# Fitting a nanobody to a Streptomyces excisionase

The surface this nanobody covers on the Streptomyces excisionase spans two helices and a loop. One helix and the loop after it are rich in arginine, while the other helix presents a leucine among acidic side chains.

Target sequence: MSAVPRVIEPLLYTPEEAAEALRLGRSTVFEEIRLGRLRTVQIGRCRRIPTDYVAEYIDLLKSESAA

Starting nanobody: QLQLVESGGGLVQPGGSLRLSCEASGFTVSTSYMYWYRQAPGKQRELVAFINDGGGTAYADSVKGRFTISRDNAKNTVYLQMNSLRPEDTAIYYCVTRQDVYGKTRFYWGKGTPVTVSS

Backbone model:
């Protein structure tokens, strides 16, 4: 009888991880950050994207297309 | 209740200038993320300019150097100064804000102000 392994989901993405999750190029993610469409937090020298901000970005994309 | 009212659009010749205004009510502009979007006929809405809650700005490449977003916190108003206008800038321009309500992000769109750039 096997147990399902416990998986710890990330709460903060690197920009590269956010790009992978969103199926976007890395340069596209940095452009979306620059344009204020994808929010980030700064932790020292590290820029991170909370999973909530990824969801917020997706909601923005939906809002743009609803016209 | 949250409202965004754009004004200042109109007909202008190529090379001309316009200043759009977005008067906000129901929230404070100076602590909010504010955007200008535009929608040309037959196209999706696209970002034009952005000002964050600390006053930092960013622009789409197609308008950089020609358009300037700014705000007047005393009037709770955001502006878009549009210089060196081109026919490709013809669109309905929308003021947009991002607001967090009970842990959910909502995007509020104004009704838009039309801009036509034509010779």
């Amino acid at each position: 009888m096997s147990a399902v392994p416990r998986v710890i989901e990330p709460l903060l993405y690197t920009p590269e991880e956010a790009a992978e999750a969103l199926r976007l190029g890395r340069s596209t993610v940095f452009e979306e950050i620059r344009l204020g469409r994808l929010r980030t937090v700064q932790i020292g020298r590290c820029r991170r994207i909370p999973t909530d901000y990824v969801a917020e970005y997706i909601d923005l994309l939906k809002s743009e297309s609803a016209a | 209740q949250l409202q965004l009212v754009e004004s200042g659009g109109g007909l202008v010749q190529p090379g001309g200038s316009l200043r759009l205004s977005c008067e906000a009510s129901g929230f404070t502009v100076s602590t909010s993320y504010m955007y200008w979007y535009r929608q040309a006929p037959g196209k999706q809405r696209e970002l034009v300019a952005f000002i964050n809650d600390g006053g930092g700005t960013a622009y789409a490449d197609s308008v950089k150097g020609r358009f300037t977003i700014s705000r007047d916190n005393a009037k709770n108003t955001v502006y878009l100064q549009m210089n060196s206008l081109r026919p490709e800038d013809t669109a309905i321009y929308y003021c947009v804000t991002r607001q967090d309500v009970y842990g959910k992000t909502r995007f509020y769109w104004g009704k838009g102000t039309p801009v036509t750039v034509s010779s």

Every structure and binding outcome here is a computed prediction, and none comes from an experiment. Numbering runs sequentially along each chain, with no antibody scheme, and residues belong to the nanobody unless marked as the target's. Each round starts from the baseline, the best design so far.

## Round 1: p.Tyr33Phe

Tyr33, in the first binding loop (CDR1), rests against target Arg39. How does p.Tyr33Phe look for binding?

Prediction: Poor; binding deteriorates, and the baseline stays.

No reliable bound arrangement emerges. Phenylalanine keeps the ring but drops the hydroxyl, suggesting that this polar tip matters beside the arginine.

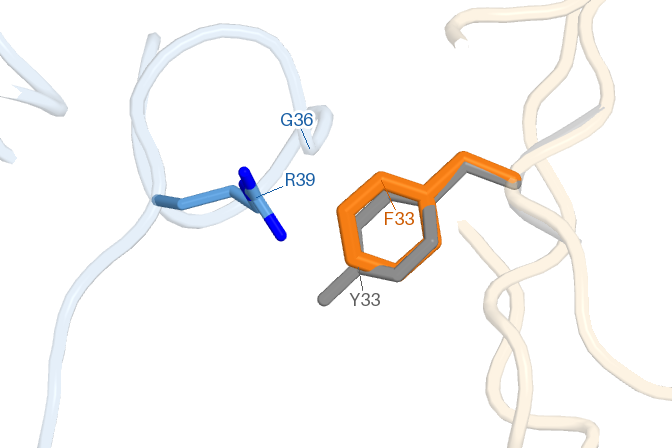
The p.Tyr33Phe site, with the old side chain gray, the new one orange, and target Gly36 and Arg39 blue. The close-ups each come from a single predicted structure, whose polar contacts are dashed; some don't hold up in repeat predictions, and the text doesn't count them.

## Round 2: p.Ala58Asn/p.Asp100Arg/p.Thr105Tyr/p.Arg106Lys

Ala58 in CDR2 touches target Leu35. In CDR3, Asp100 forms a salt bridge with target Arg39, Thr105 hydrogen-bonds to target Glu56, and Arg106 has no steady partner. Would these four replacements be an upgrade?

Prediction: No, a downgrade.

The nanobody's placement becomes uncertain. Arg100 may repel target Arg39, though its effect cannot be separated from the others.

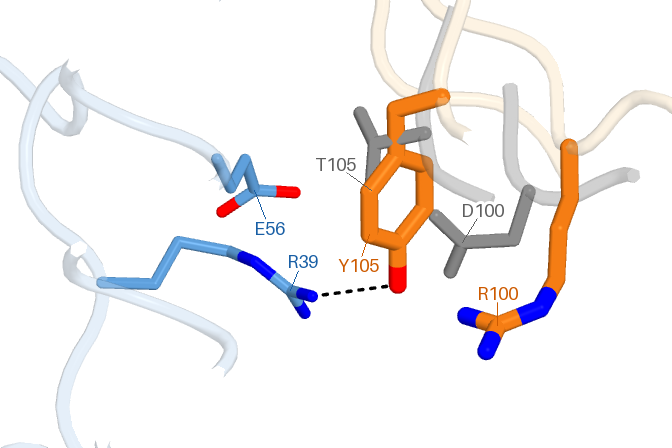
p.Thr105Tyr and p.Asp100Arg with target Arg39 and Glu56.

## Round 3: p.Arg98Ser

Arg98 in CDR3 lies along target Arg39 despite their like charges, salt-bridges target Glu56 and hydrogen-bonds to the backbone of target Gly36. True or false: with serine here, binding at least matches the baseline.

Prediction: False; it binds less well.

No dependable complex results. Serine is probably too short to link the target's loop and acidic helix.

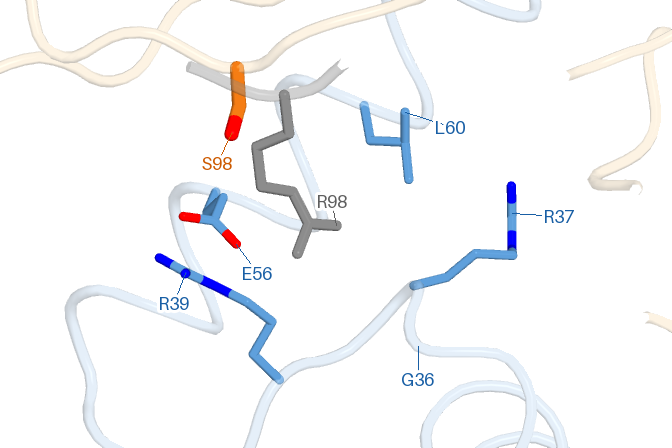
p.Arg98Ser with target Gly36, Arg39 and Glu56.

## Round 4: p.Phe107Arg

Phe107 in CDR3 leans on target Glu56 and Leu60. Does arginine leave binding better or worse?

Prediction: Worse.

The binding geometry is unresolved. A positive charge near the target's acids apparently cannot make up for losing a ring against the leucine.

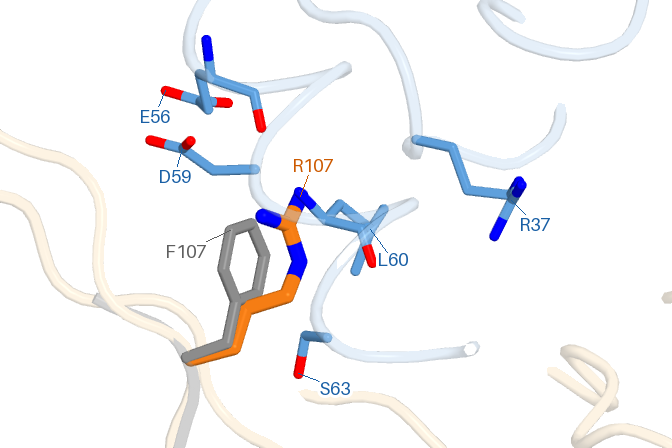
p.Phe107Arg with target Glu56, Asp59 and Leu60.

## Round 5: p.Phe107Glu

The same ring, against target Glu56 and Leu60, now becomes glutamate. Is this a gain-of-binding variant?

Prediction: No, it loses binding.

No convincing fit appears. Glutamate likely sacrifices ring packing while bringing negative charge to an already acidic helix.

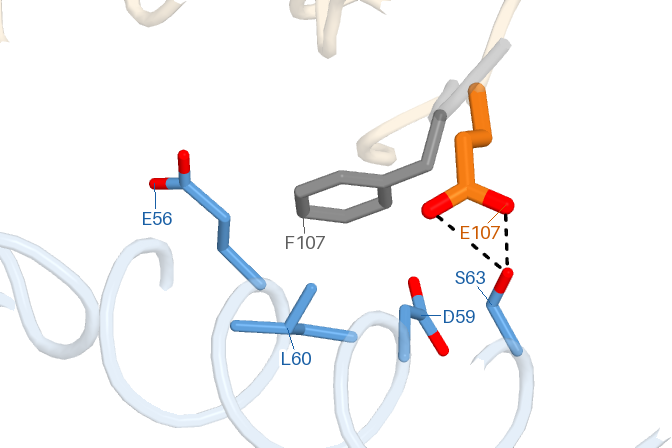
p.Phe107Glu with target Glu56, Asp59 and Leu60.

## Round 6: p.Arg98Lys

Arg98 reaches target Gly36, Arg39 and Glu56. Plainly, does lysine help or harm?

Prediction: It harms binding.

The complex is poorly defined, so charge alone seems insufficient. Arginine's flat guanidinium group can stack and donate hydrogen bonds in ways that lysine's amine cannot.

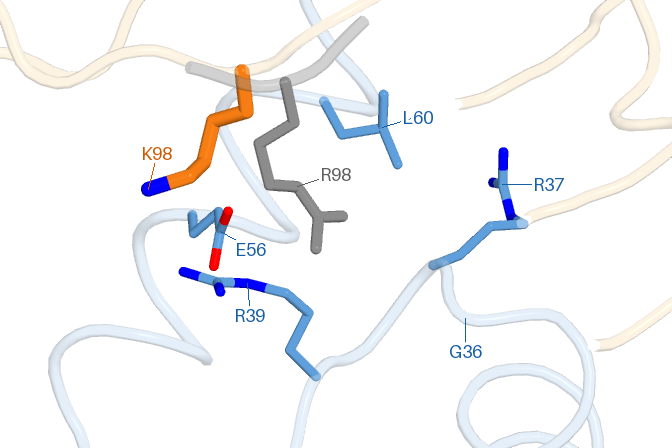
p.Arg98Lys with target Gly36, Arg39 and Glu56.

## Round 7: p.Gly56Arg

Gly56 in CDR2 makes no lasting contact with the target. How does arginine look here?

Prediction: Promising; binding improves, and this becomes the baseline.

Arg56 finds no steady partner in this design either, so the contacts do not explain the gain.

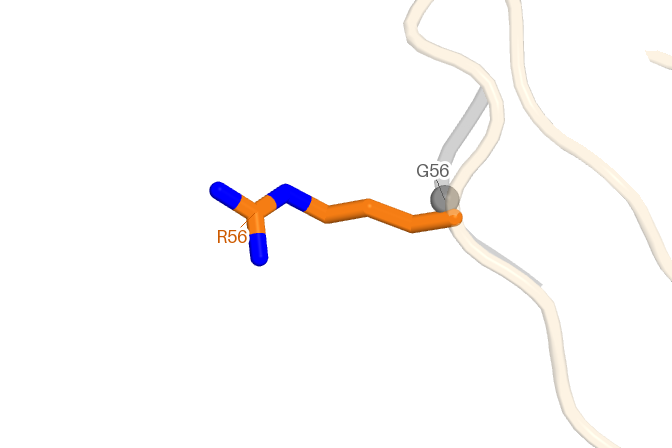
p.Gly56Arg, with no target residue close enough to draw.

## Round 8: p.Tyr33Phe/p.Ala58Thr/p.Thr105Ala/p.Phe107Ser

Tyr33 meets target Arg39, Ala58 meets target Leu35, and Thr105 hydrogen-bonds to target Glu56. Phe107 now covers target Glu56, Asp59 and Leu60. Suppose all four change: is that an upgrade?

Prediction: No, binding is downgraded.

The nanobody has no clear placement. p.Tyr33Phe is unfavorable alone in round 1, and the smaller CDR3 side chains probably give up further contact.

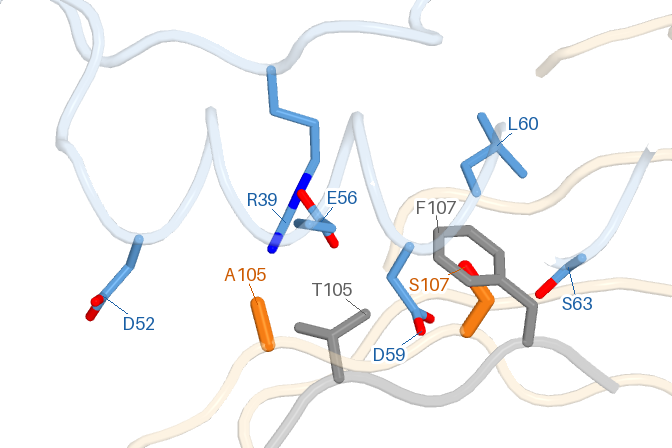
p.Thr105Ala and p.Phe107Ser with target Glu56, Asp59 and Leu60.

## Round 9: p.Phe107His

Phe107 sits against target Glu56, Asp59 and Leu60. True or false: with histidine here, binding differs from the baseline.

Prediction: True; it binds less well, so phenylalanine stays.

His107 keeps those neighbors and adds a hydrogen bond to target Asp59. That bond may not repay the cost of burying a more polar ring.

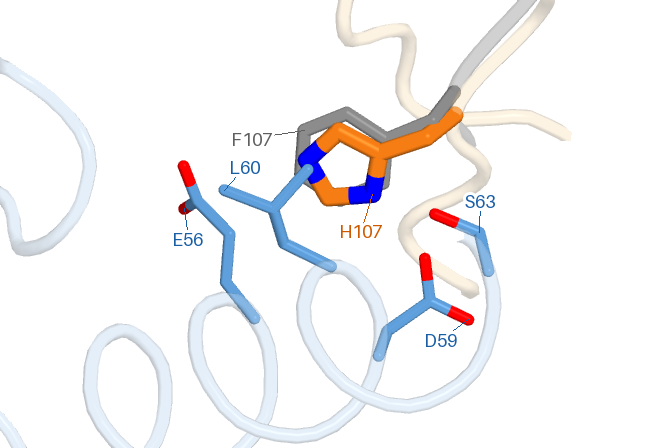
p.Phe107His with target Glu56, Asp59 and Leu60.

## Round 10: p.Phe50Met/p.Asp100Ala/p.Arg106Lys/p.Phe107His

Phe50 in CDR2 touches target Leu35 and Gly36, and Asp100 now sits near the like-charged target Glu56. Arg106 lacks a steady partner, while Phe107 covers target Glu56, Asp59 and Leu60. Does this set leave binding better or worse?

Prediction: Better, and all four replacements enter the baseline.

Met50 touches target Gly36, Ala100 makes no steady contact, and Lys106 grazes target Asp59. His107 keeps the ring's packing and hydrogen-bonds to target Asp59 through both side chain and backbone. Removing Asp100 may relieve repulsion, but no single replacement can take the credit. Since histidine alone is unfavorable, its companions appear to matter.

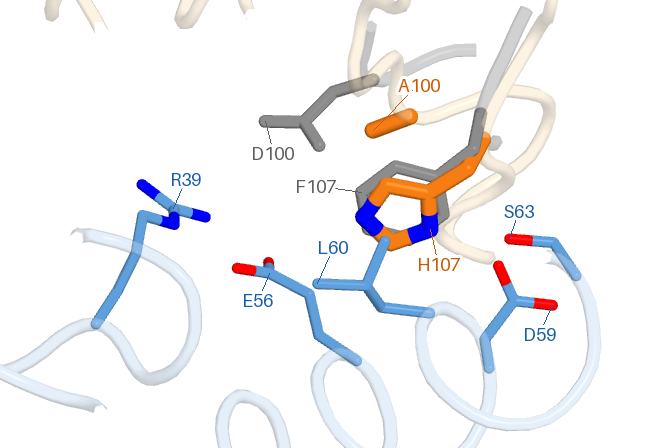
p.Phe107His and p.Asp100Ala with target Arg39, Glu56, Asp59 and Leu60.

## Round 11: p.Tyr33Gln/p.Arg56Asp/p.Thr105Asn/p.His107Lys

In this baseline, Arg56 hydrogen-bonds to the backbone of target Arg34. Tyr33 touches target Arg39, Thr105 touches target Glu56, and His107 bonds to target Asp59. Do these replacements make a gain-of-binding variant?

Prediction: No, it loses a great deal of binding.

No trustworthy arrangement emerges. Removing two rings and reversing a charge plausibly weakens both sides of the interface.

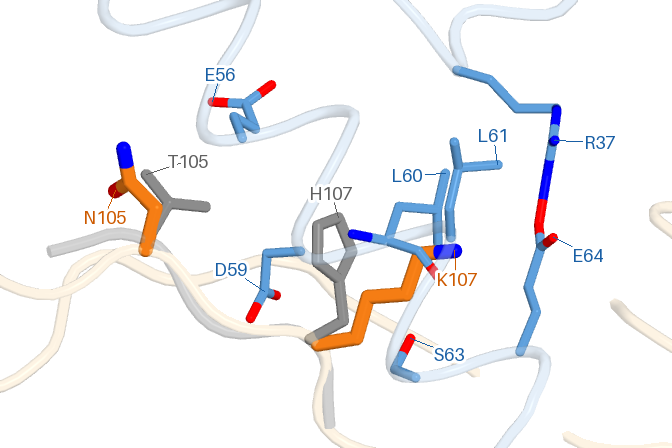
p.His107Lys and p.Thr105Asn with target Glu56, Asp59 and Leu60.

## Round 12: p.Tyr33Thr/p.Arg56Glu/p.Tyr59Arg/p.Arg98Lys

Tyr33 and Arg98 lie against target Arg39, with Arg98 also pairing with target Glu56. Arg56 and the backbone of Tyr59, both in CDR2, hydrogen-bond to target Arg34. Does this combination help or harm?

Prediction: It harms binding severely.

The fit is unresolved. Lys98 is already unfavorable alone, and losing the Tyr33 ring may compound the damage around target Arg39.

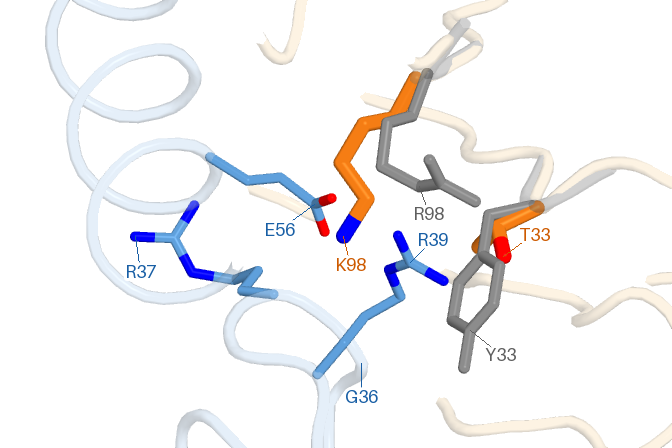
p.Arg98Lys and p.Tyr33Thr with target Gly36, Arg39 and Glu56.

## Round 13: p.Tyr33Phe/p.Tyr35Ser/p.Arg98His/p.Lys106Ile

Tyr35 in CDR1 hydrogen-bonds to the backbone of target Gly36. Tyr33 and Arg98 contact target Arg39, and Lys106 brushes target Asp59. How does this set look?

Prediction: Very poor; binding deteriorates sharply.

No clear complex forms in the model. Three replacements face the target's loop and probably undermine that contact, while the shorter, mostly neutral His98 is unlikely to preserve the salt bridge to target Glu56.

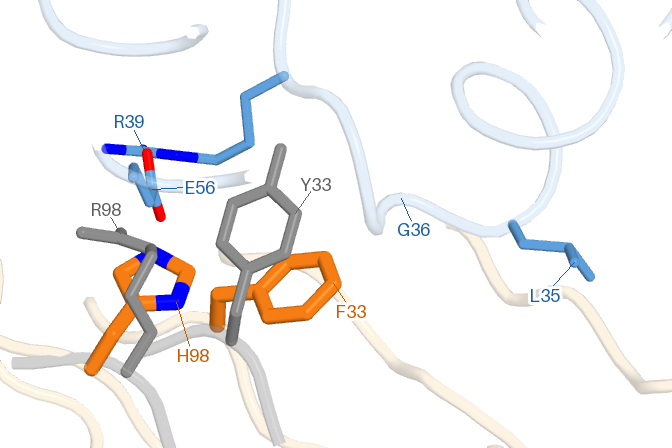
p.Arg98His and p.Tyr33Phe with target Gly36, Arg39 and Glu56.

## Round 14: p.Ala58Phe

The methyl group of Ala58 nestles against target Leu35. Suppose phenylalanine takes its place: would that be an upgrade?

Prediction: No, a large downgrade.

Phe58 still touches that leucine, but the nanobody shifts. Tyr33 leaves target Arg39, framework Leu47 leaves target Arg37, and Arg56 loses its bond to target Arg34. The ring seems too bulky to fit without displacing other contacts.

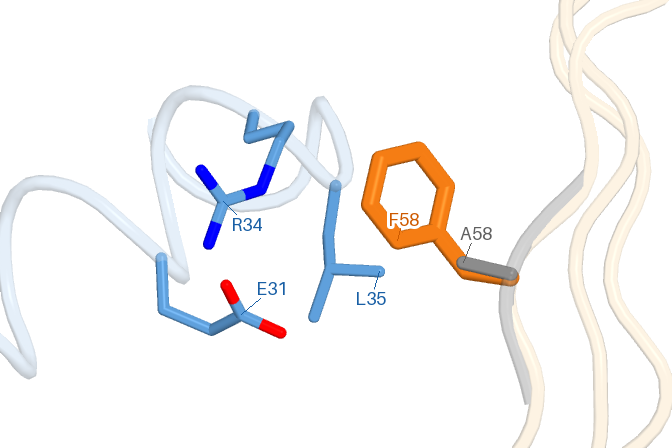
p.Ala58Phe with target Glu31, Arg34 and Leu35.

## Round 15: p.Asp53Lys/p.Arg56Lys/p.Thr105Tyr/p.His107Phe

Asp53 in CDR2 has no steady partner. Arg56 bonds to target Arg34, Thr105 touches target Glu56, and His107 bonds to target Asp59. True or false: this variant binds at least as well as the baseline.

Prediction: False; it binds far less well.

Its placement is uncertain. Phenylalanine cannot make histidine's side-chain hydrogen bond, but it serves in earlier baselines, so crowding by Tyr105 or either new lysine may contribute.

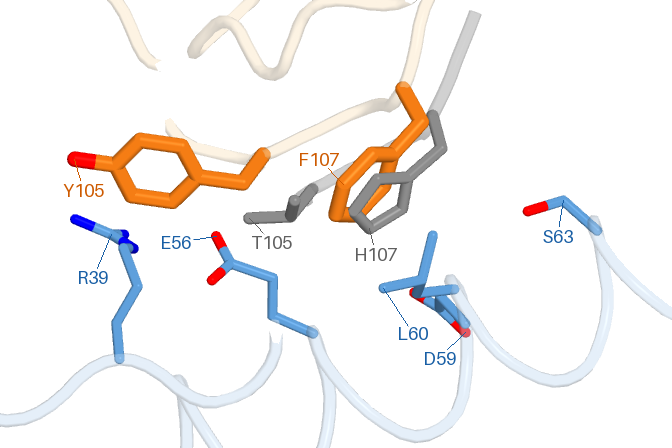
p.His107Phe and p.Thr105Tyr with target Glu56, Asp59 and Leu60.

## Round 16: p.Tyr33Asp

Tyr33 presses against the positively charged target Arg39. Does aspartate leave binding better or worse?

Prediction: Worse.

Asp33 hardly reaches the arginine, and His107 loses its packing against target Glu56 and Asp59. Together with round 1, this suggests that tyrosine's reach and polar tip matter more than an opposite charge.

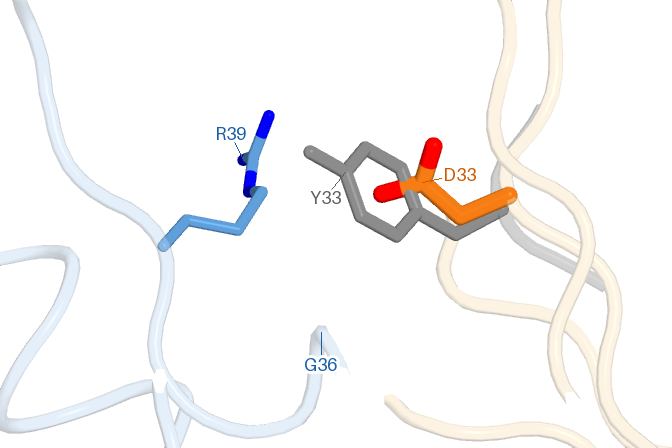
p.Tyr33Asp with target Gly36 and Arg39.

## Round 17: p.Tyr33Asp/p.Arg56Gly/p.Thr105Tyr/p.His107Phe

Tyr33, Arg56, Thr105 and His107 engage target Arg39, Arg34, Glu56 and Asp59, respectively. Should this count as a gain-of-binding variant?

Prediction: No, binding falls steeply.

No reliable geometry results. The set repeats the unfavorable Asp33 and undoes round 7, and both probably contribute.

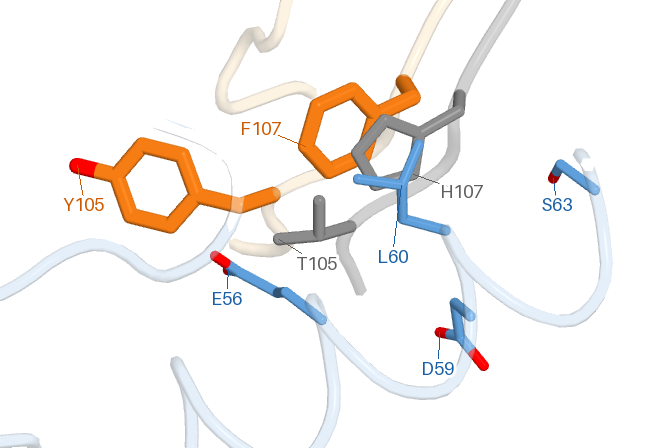
p.His107Phe and p.Thr105Tyr with target Glu56, Asp59, Leu60 and Ser63.

## Round 18: p.Tyr35Phe

Tyr35 hydrogen-bonds to the backbone of target Gly36. Plainly, does phenylalanine help or harm?

Prediction: It helps binding, and Phe35 joins the baseline.

The ring now lies against target Gly36. Arg98 gains a hydrogen bond to the backbone of target Arg37, and Thr105 regains its bond to target Glu56, although His107 loses its packing against target Asp59. Dropping the hydroxyl may let the target's loop settle more snugly.

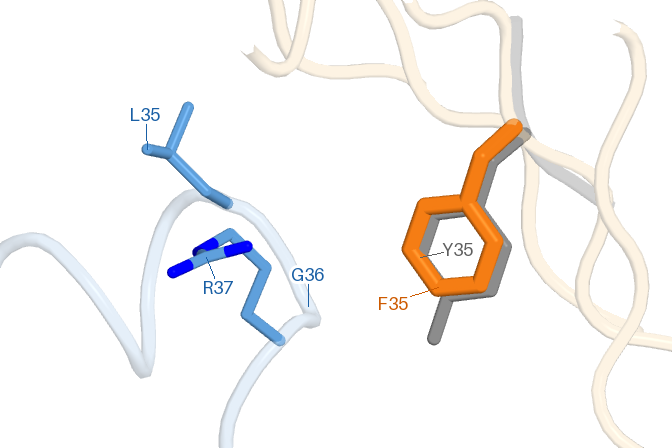
p.Tyr35Phe with target Leu35, Gly36 and Arg37.

## Round 19: p.Phe35Leu/p.Arg56Gln/p.Ala58Leu/p.Arg98Asp

Phe35, Arg56 and Ala58 meet target Gly36, Arg34 and Leu35, respectively. Arg98 links the target's loop backbone to target Glu56. How does this combination look?

Prediction: Very poor; binding drops far below the baseline.

The bound arrangement is unclear. Asp98 likely repels target Glu56 and Leu58 may be too large, though neither is tested alone.

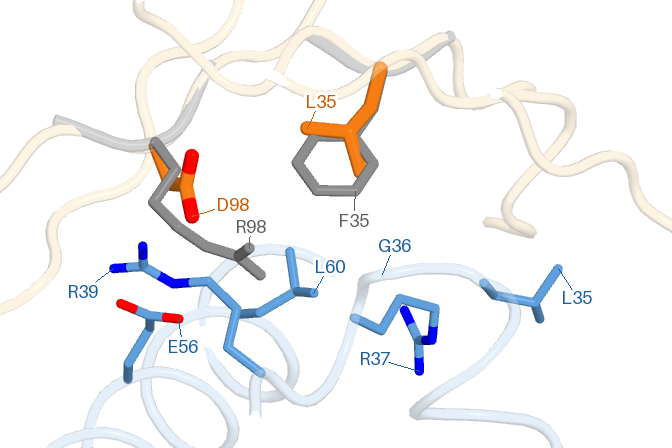
p.Arg98Asp and p.Phe35Leu with target Gly36, Arg37, Arg39 and Glu56.

## The resulting design

The best design comes from round 18 and carries p.Tyr35Phe/p.Phe50Met/p.Gly56Arg/p.Asp100Ala/p.Arg106Lys/p.Phe107His. It is predicted to bind far better than the starting nanobody, and its interface is modelled with confidence.

Final sequence: QLQLVESGGGLVQPGGSLRLSCEASGFTVSTSYMFWYRQAPGKQRELVAMINDGGRTAYADSVKGRFTISRDNAKNTVYLQMNSLRPEDTAIYYCVTRQAVYGKTKHYWGKGTPVTVSS

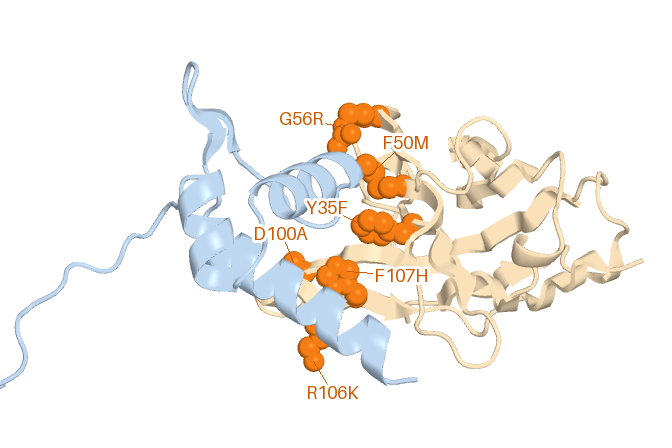
The final complex, with the target pale blue, the nanobody pale orange, and side chains that differ from the start as orange spheres.

## What this target wants from a binder

At the target's loop, the predictions favor Tyr33 against target Arg39, Phe35 over target Gly36, and Arg98 linking the loop backbone to target Glu56. The same tyrosine-to-phenylalanine replacement is favored at binder position 35 and disfavored at 33, so each hydroxyl needs judging in its own setting.

On the acidic helix, they favor a ring at binder position 107 against target Leu60. Histidine adds hydrogen bonding to target Asp59, but comes out ahead only in the set with Met50, Ala100 and Lys106. Thr105 stays beside target Glu56, though it is never varied alone.

Near target Arg34 and Leu35, they favor Arg56 and the small Ala58. The untested framework completes the modelled interface: Asp61 pairs with target Arg34, Leu47 covers target Leu35 and Arg37, and Tyr37, Arg45 and Trp109 gather around target Ser63 and Glu64.

The predictions argue against a bulky ring at binder position 58, arginine or glutamate at 107, and serine or even lysine at 98. On this highly charged surface, they favor keeping a well-fitted side chain over trading it for a complementary charge.